Client: How does a nanobody grip a mostly helical surface where greasy side chains lie right beside acids and amides? The target is 26S proteasome non-ATPase regulatory subunit 8 from Eumalacostraca, possibly just one domain of it.

Target: MYELLGLDLLCLLAQNKVGEFHTTLEHLPPPAVTDNVYIRHPVAMEQYLMEGAYNKIYLAKGEVPAEGYKFFIEELLSTIREDIADCVENAYDRIRPEDIGKMLYLSSTKEILKYCETRGWQVGVGVLS

Starting nanobody: QVQLVETGGGLVQPGGSLKLSCAASGSISSLHSVGWYRQAPGKQRELVATMFKTGFIYSEDSVKGRFTISRDNAKNTVYLQMNSLKPEDTAVYYCNADKKKRGKESYWGQGTQVTVSS

Modelled complex:
């Protein structure tokens, strides 16, 4: 059943098991990889990861082929955000909340402020430290 | 402890290309992240591109499609291929390695100057 296989593929990406992801794909008929909605979705996600197109991953939460996919996309985005946030701490003494939102793929002021709170970033004219 | 040495900077005309190298004194495959930052005169340092142990790559929006980060684990070297260079890319480029998450045990190179001017 391709839905369960698609969920497994997405789970592999969320766990950063890209080798197993590709091995699993190699065992599928080529039409399944290109045409099946449950397989196409994880394949597109992997492509977005390779391109660094994380905004497309964020938008893809609204276009899942099944409800279970959203959970793994959220886990994947959380991992990406944490990694990028570590780099923000390396680089910037001060950064505007809107620039944080662009870098971390957070769309609302509420989300940005909540994330800053979880990281211990002080909020004001500038953010961080 | 990790020592980082950047090379490959220089003067180039707009539209030109440069490839930066960062040689590490130890294994880069065990690091949490390794990447490139830059600092223009009078500005704070900014993130350019980085590779994470998790396999993720981040590139700043202004350099996406123009700059490509890569690595050679056998040589313990990280590269930044810079294409279609613009005057606003002028900066000192720094290599950084974080051994652990949350910037614990962070190491920096001395930087290499990149100047893009006609």
């Amino acid at each position: 059943m391709y839905e369960l296989l698609g969920l497994d593929l997405l789970c592999l990406l969320a766990q950063n098991k890209v080798g197993e992801f590709h091995t699993t794909l190699e065992h599928l008929p080529p039409p399944a990889v290109t045409d099946n909605v449950y397989i196409r979705h994880p394949v597109a996600m992997e492509q977005y990861l390779m391109e660094g197109a994380y905004n497309k991953i964020y938008l893809a939460k609204g276009e899942v082929p099944a409800e279970g996919y959203k959970f793994f996309i959220e886990e994947l985005l959380s991992t990406i955000r944490e990694d990028i946030a570590d780099c923000v701490e390396n680089a910037y003494d001060r950064i505007r909340p809107e620039d944080i939102g662009k870098m971390l793929y957070l769309s609302s002021t509420k989300e940005i402020l909540k994330y800053c709170e979880t990281r211990g970033w002080q909020v004001g004219v500038g953010v961080l430290s | 402890q990790v020592q980082l040495v950047e090379t490959g900077g220089g003067l180039v005309q707009p539209g030109g290309s440069l490839k930066l190298s960062c040689a590490a004194s130890g294994s880069i495959s065990s690091l949490h992240s390794v990447g490139w930052y830059r600092q223009a005169p009078g500005k704070q340092r900014e993130l350019v591109a980085t590779m994470f142990k998790t396999g993720f790559i981040y590139s700043e929006d202004s350099v996406k499609g123009r700059f490509t980060i890569s690595r050679d684990n056998a040589k313990n070297t990280v590269y930044l291929q810079m294409n279609s260079l613009k005057p606003e890319d002028t900066a000192v480029y720094y290599c950084n390695a974080d051994k652990k998450k949350r910037g614990k045990e962070s190491y920096w190179g001395q930087g290499t100057q990149v100047t893009v001017s006609s």

Consultant: It has to cover nonpolar patches without stranding polar groups. Every structure and outcome here is computed from a modelled interface, not measured. Numbering runs sequentially along each chain, with no antibody scheme.

Initially, the binder's CDR2 loop lies against target Leu49, Ile80, Ile84 and Met103, while CDR1 and CDR3 meet target Asp86 and Asn90. The framework also reaches target Tyr92. Each round makes swaps in the template, the best binder so far.

Client: What is your verdict on Thr54Gln+Phe56Val+Lys101His: help, hindrance or neither?

Consultant: A large predicted hindrance. In CDR2, Thr54 hydrogen-bonds to target Asn16 and Asp83, and Phe56 rests against target Leu49, Leu76, Thr79 and Ile80. Valine may be too small for that patch, but the variant has no reliable placement to inspect.

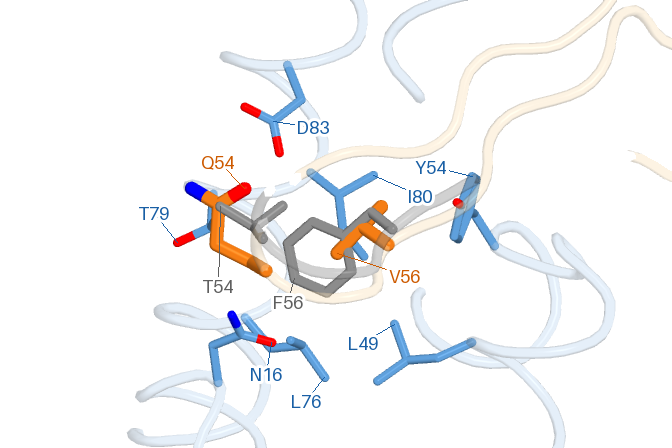
Phe56Val and Thr54Gln by target Asn16, Leu49, Ile80 and Asp83, with old side chains gray, new ones orange and the target blue. The close-ups each come from a single predicted structure, whose polar contacts are dashed; the text follows the consensus of the predictions, so the two can differ.

Client: Does His32Trp+Gly103Asp make a poorer binder than the template?

Consultant: Yes, it is predicted to be poorer. CDR1's His32 hydrogen-bonds to target Asp86, whereas bulky tryptophan only grazes it. Asp103 in CDR3 finds no lasting partner and adds negative charge near an acidic surface. Either could matter.

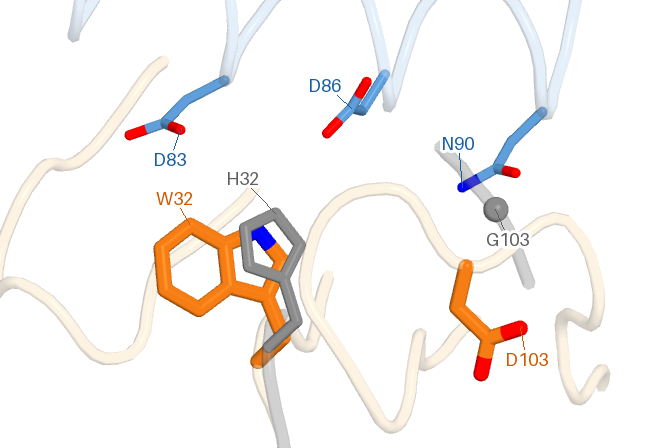
His32Trp and Gly103Asp with target Asp83, Asp86 and Asn90.

Client: Is Phe52Tyr+Tyr58Arg harmful or helpful to the complex?

Consultant: Very harmful in the prediction, which yields no trustworthy pose. Phe52 lies against target Asp83 and Cys87, and Tyr58 against target Ile84 and Met103. Putting a hydroxyl and a charge into these close-fitting CDR2 positions plausibly disrupts them.

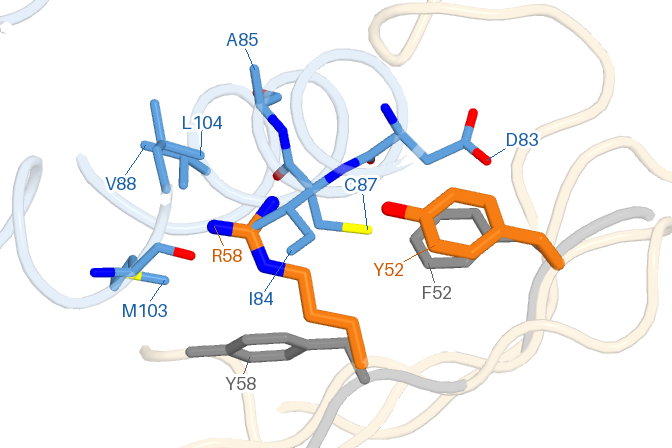
Phe52Tyr and Tyr58Arg, laid onto the template's pose, by target Asp83, Ile84, Cys87 and Met103.

Client: Your verdict on Tyr58Phe+Lys99Arg+Arg102Tyr?

Consultant: Neither help nor hindrance, as modelled, so the template stands. Phe58 still covers target Ile84 and Met103, suggesting the hydroxyl is dispensable. In CDR3, position 99 makes no steady contact. Tyr102 keeps the backbone bond to target Asp86 but loses both a salt bridge to target Glu89 and a like-charge approach to target Arg119, which may cancel.

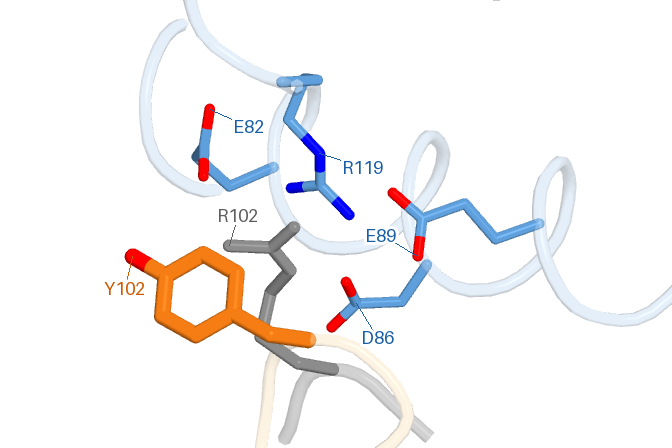
Arg102Tyr with target Asp86, Glu89 and Arg119.

Client: Is Gly55Phe+Phe56Leu+Arg102Pro a poorer binder?

Consultant: Yes, far poorer by prediction, with no dependable pose. Gly55, which only brushes target Asn16, gains bulk; position 56 loses its ring; and proline constrains a backbone that bonds to target Asp86. The blame cannot be divided.

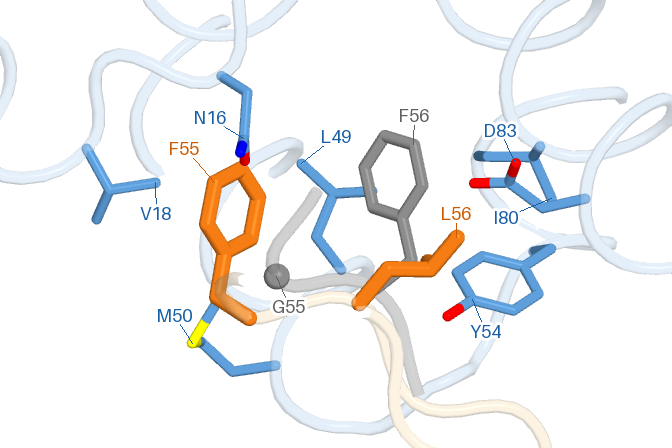
Gly55Phe and Phe56Leu, laid onto the template's pose, by target Asn16, Leu49, Met50 and Ile80.

Client: Is Asp98Leu+Arg102Asn+Ser106Thr harmful or helpful?

Consultant: Roughly neutral in the model, and not kept. Among these CDR3 swaps, Leu98 trades a hydrogen bond to target Asn90 for packing against target Asp86, while Thr106 leans on that Asn90. Asn102 retains the backbone bond, so the lost salt bridge again looks expendable.

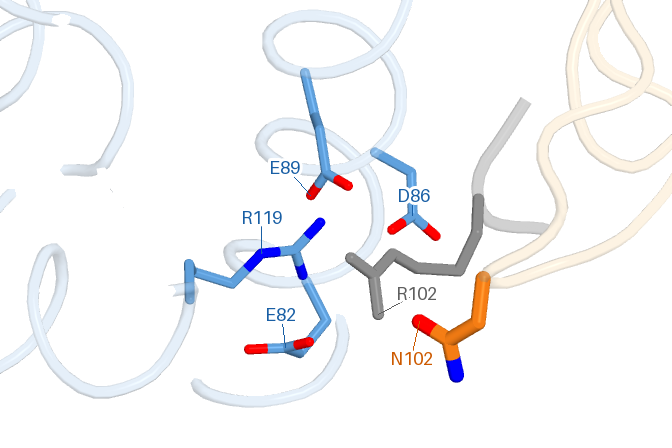
Arg102Asn with target Asp86, Glu89 and Arg119.

Client: Does Lys53Ser+Asp98Leu+Lys100Arg help or hinder?

Consultant: A predicted help, and it becomes the template. Leu98 now fits against target Asp86, Cys87 and Asn90, while Ser53 and Arg100 have no steady contacts. Replacing an acid beside an acid with a nonpolar side chain seems favorable, but Leu98 also appeared in the neutral round, so it cannot take sole credit.

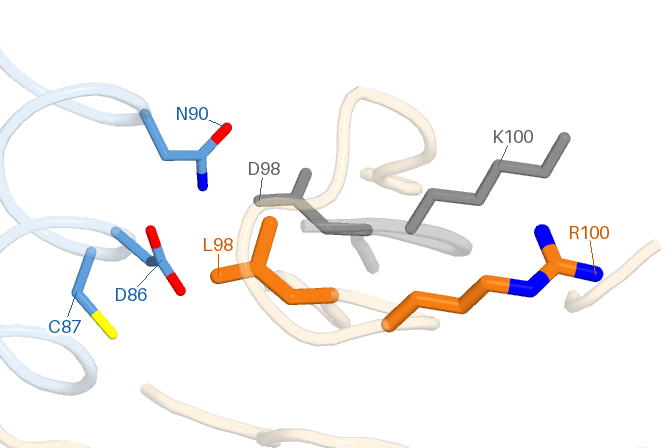
Asp98Leu and Lys100Arg with target Asp86, Cys87 and Asn90.

Client: Is Phe52His+Leu98His poorer than this template?

Consultant: Yes, much poorer as predicted, and no convincing placement emerges. Both original side chains touch target Cys87. Polar histidines would probably pay for being buried there.

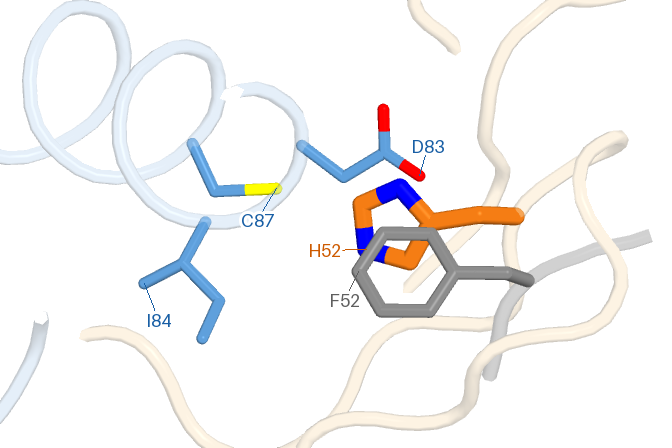
Phe52His with target Asp83, Ile84 and Cys87.

Client: Is Gly55Ser+Tyr58Glu harmful or helpful?

Consultant: The model finds it very harmful. Tyr58 spans target Tyr54, Ile84 and Met103, but glutamate reaches only Ile84, bringing charge to a greasy patch. Ser55, like the glycine, hardly meets the target, though it might alter the loop's shape.

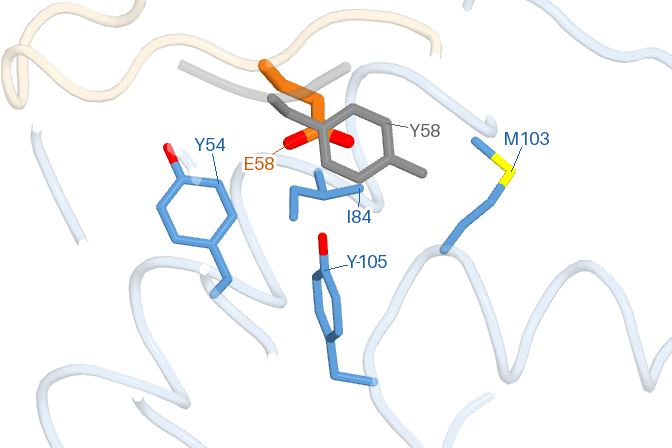
Tyr58Glu with target Tyr54, Ile84, Met103 and Tyr105.

Client: What about Phe56Ile+Tyr58Thr: help or hindrance?

Consultant: A computed hindrance. Phe56 contacts target Val18, Leu49 and Met50 in this template, whereas isoleucine shifts to target Tyr54, Thr79, Ile80 and Asp83. Thr58 keeps only target Ile84. Smaller branched side chains seem poor stand-ins for these rings.

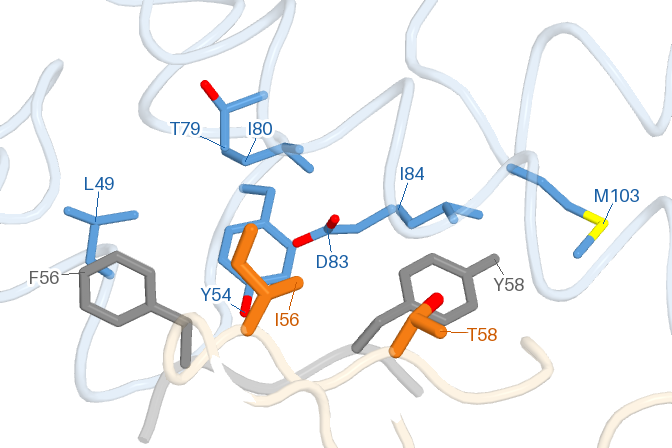
Phe56Ile and Tyr58Thr with target Leu49, Tyr54, Ile80, Ile84 and Met103.

Client: Does Phe52Leu+Ile57Ala give a poorer binder?

Consultant: No, a better one by prediction, and both swaps enter the template. Leu52 stays against target Asp83 and exchanges target Cys87 for Ile80, a natural partner for leucine. Ala57 sheds isoleucine's contacts with target Met50, Glu51, Gly52 and Tyr54, yet keeps the backbone bond to target Leu49. The binder's His32 also gains a hydrogen bond to target Asp83. Trimming may let CDR2 settle better, though neither swap is isolated.

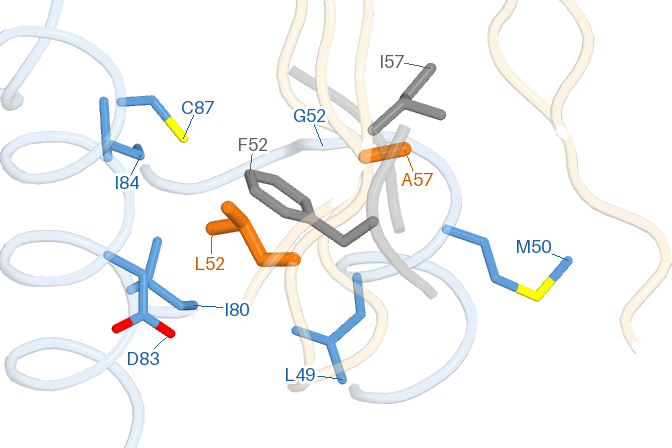
Phe52Leu and Ile57Ala with target Leu49, Met50, Ile80, Asp83 and Cys87.

Client: Is Thr54Asn+Ala57Ile harmful or helpful?

Consultant: Harmful, the prediction says. Thr54 now sits against target Leu76 and Thr79, while asparagine moves to target Asn16 and Val18. Ile57 regains some contacts, but the binder loses Leu52's contact with target Ile80 and His32's bond to target Asp83. The new contacts apparently don't compensate.

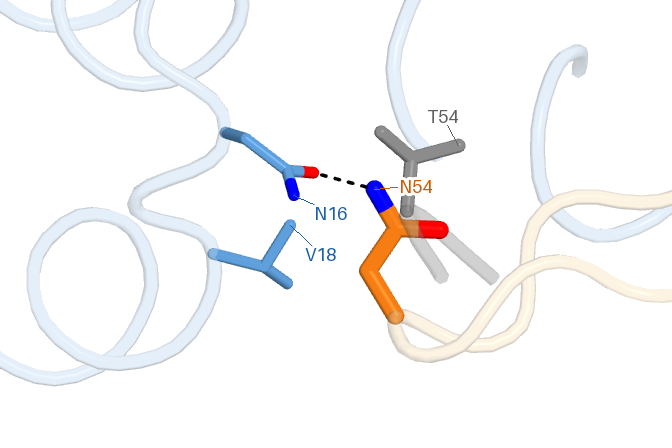
Thr54Asn with target Asn16 and Val18, the old binder laid onto the new pose.

Client: Your verdict on His32Ser+Thr54Asn+Lys101Glu?

Consultant: A hindrance, as computed. His32 bonds to target Asp83 and Asp86, and serine seems too short to reach them. Asn54 only skims the surface. Lys101 lies loosely beside those same acids, where glutamate makes no steady contact and could be repelled.

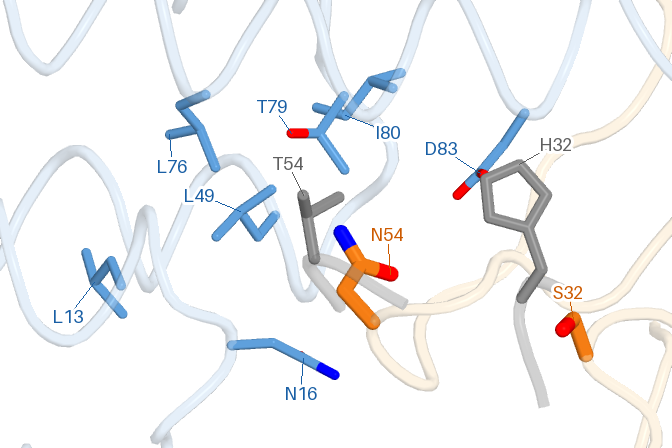
His32Ser and Thr54Asn with target Asn16, Leu76, Thr79 and Asp83.

Client: Is Tyr58Gln+Asn96Gly+Leu98Tyr a poorer binder?

Consultant: Yes, predicted to be far poorer, and the pose shifts. Gln58 bonds to target Tyr105 but lets go of target Met103. Gly96 forfeits a CDR3 hydrogen bond to target Asn90. Tyr98 bonds to target Asp86 but leaves target Cys87. New hydrogen bonds don't appear to repay these losses.

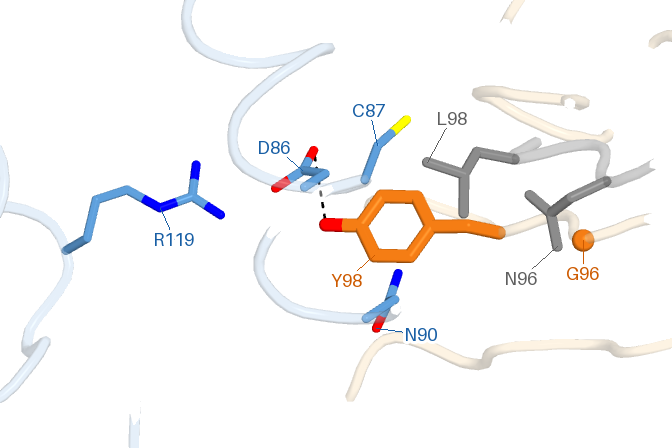
Asn96Gly and Leu98Tyr with target Asp86, Cys87 and Asn90.

Client: Is Thr54Asn+Lys101Glu harmful or helpful?

Consultant: Harmful in the model, so this pair costs something even with His32 retained. Asn54 leaves target Leu76 and Thr79 for Asn16, Glu101 has no partner, and His32 loses its bond to target Asp86. Losing threonine's methyl and reversing the charge are both plausible causes.

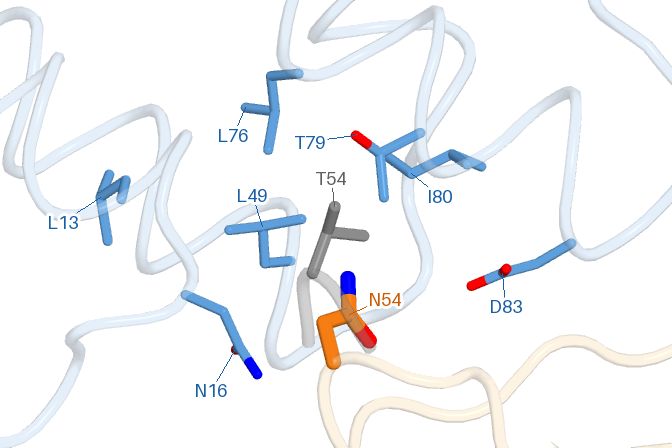
Thr54Asn with target Asn16, Leu76, Thr79 and Asp83.

Client: And Ser33Tyr+Gly55Pro+Ala57Ser: help or hindrance?

Consultant: A large predicted hindrance. CDR1's Ser33 scarcely reaches the target. Tyrosine there bonds to target Asp83 and Asp86, but His32 loses both partners, suggesting competition. Ser57 bonds through its backbone to target Tyr54 instead of Leu49, and Pro55 may distort the loop.

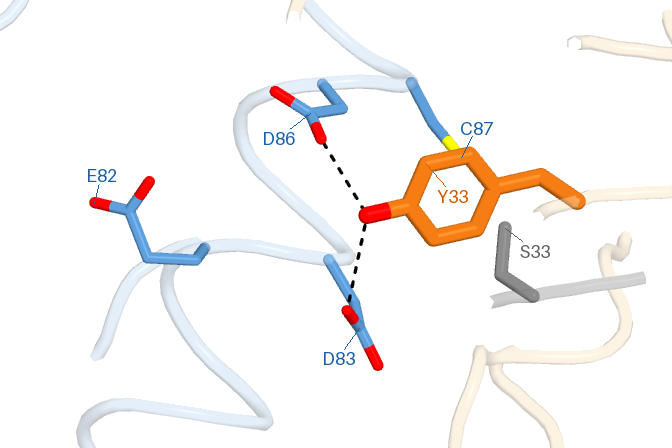
Ser33Tyr with target Glu82, Asp83, Asp86 and Cys87.

Client: Which design comes out best overall?

Consultant: The one carrying Phe52Leu+Lys53Ser+Ile57Ala+Asp98Leu+Lys100Arg. It is predicted to bind far better than the start, with a confidently modelled interface.

Final nanobody: QVQLVETGGGLVQPGGSLKLSCAASGSISSLHSVGWYRQAPGKQRELVATMLSTGFAYSEDSVKGRFTISRDNAKNTVYLQMNSLKPEDTAVYYCNALKRKRGKESYWGQGTQVTVSS

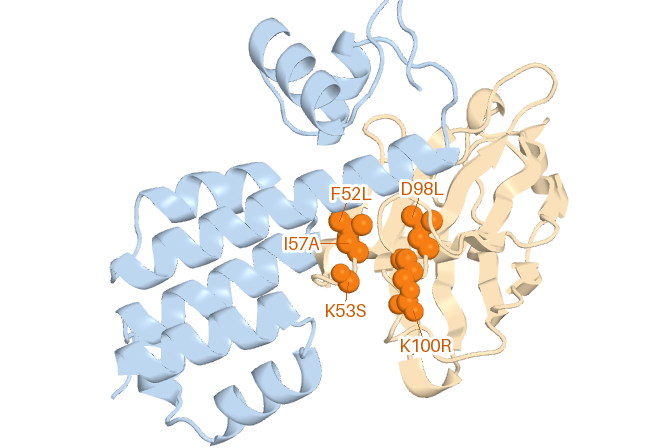
The whole final complex, with the target pale blue, the binder pale orange and side chains that differ from the start as orange spheres.

Client: So what does this target want from a binder?

Consultant: The predictions favor nonpolar coverage bordered by hydrogen bonds, though the swaps came in groups, so individual roles are inferred.

In CDR2, they favor Phe56 over target Leu49 and Ile80, and tyrosine or phenylalanine at 58 over target Ile84 and Met103. Leucine suits position 52, threonine 54 and glycine 55, and alanine suffices for the backbone bond at 57.

Along the target's acidic stretch, they favor His32 facing Asp83 and Asp86, Leu98 against Cys87, and Asn96 bonding to Asn90. Position 102 tolerates several side chains that preserve its backbone bond. Framework Tyr37, Gln44, Leu47 and Trp108 hold the region around target Asn90 and Tyr92, but were never varied.

The predictions disfavor designs that remove the rings at 56 or 58, put polar rings at 52 or 98, replace Gly55 or His32, use an amide at 54, or add acids to CDR3 near the target's own.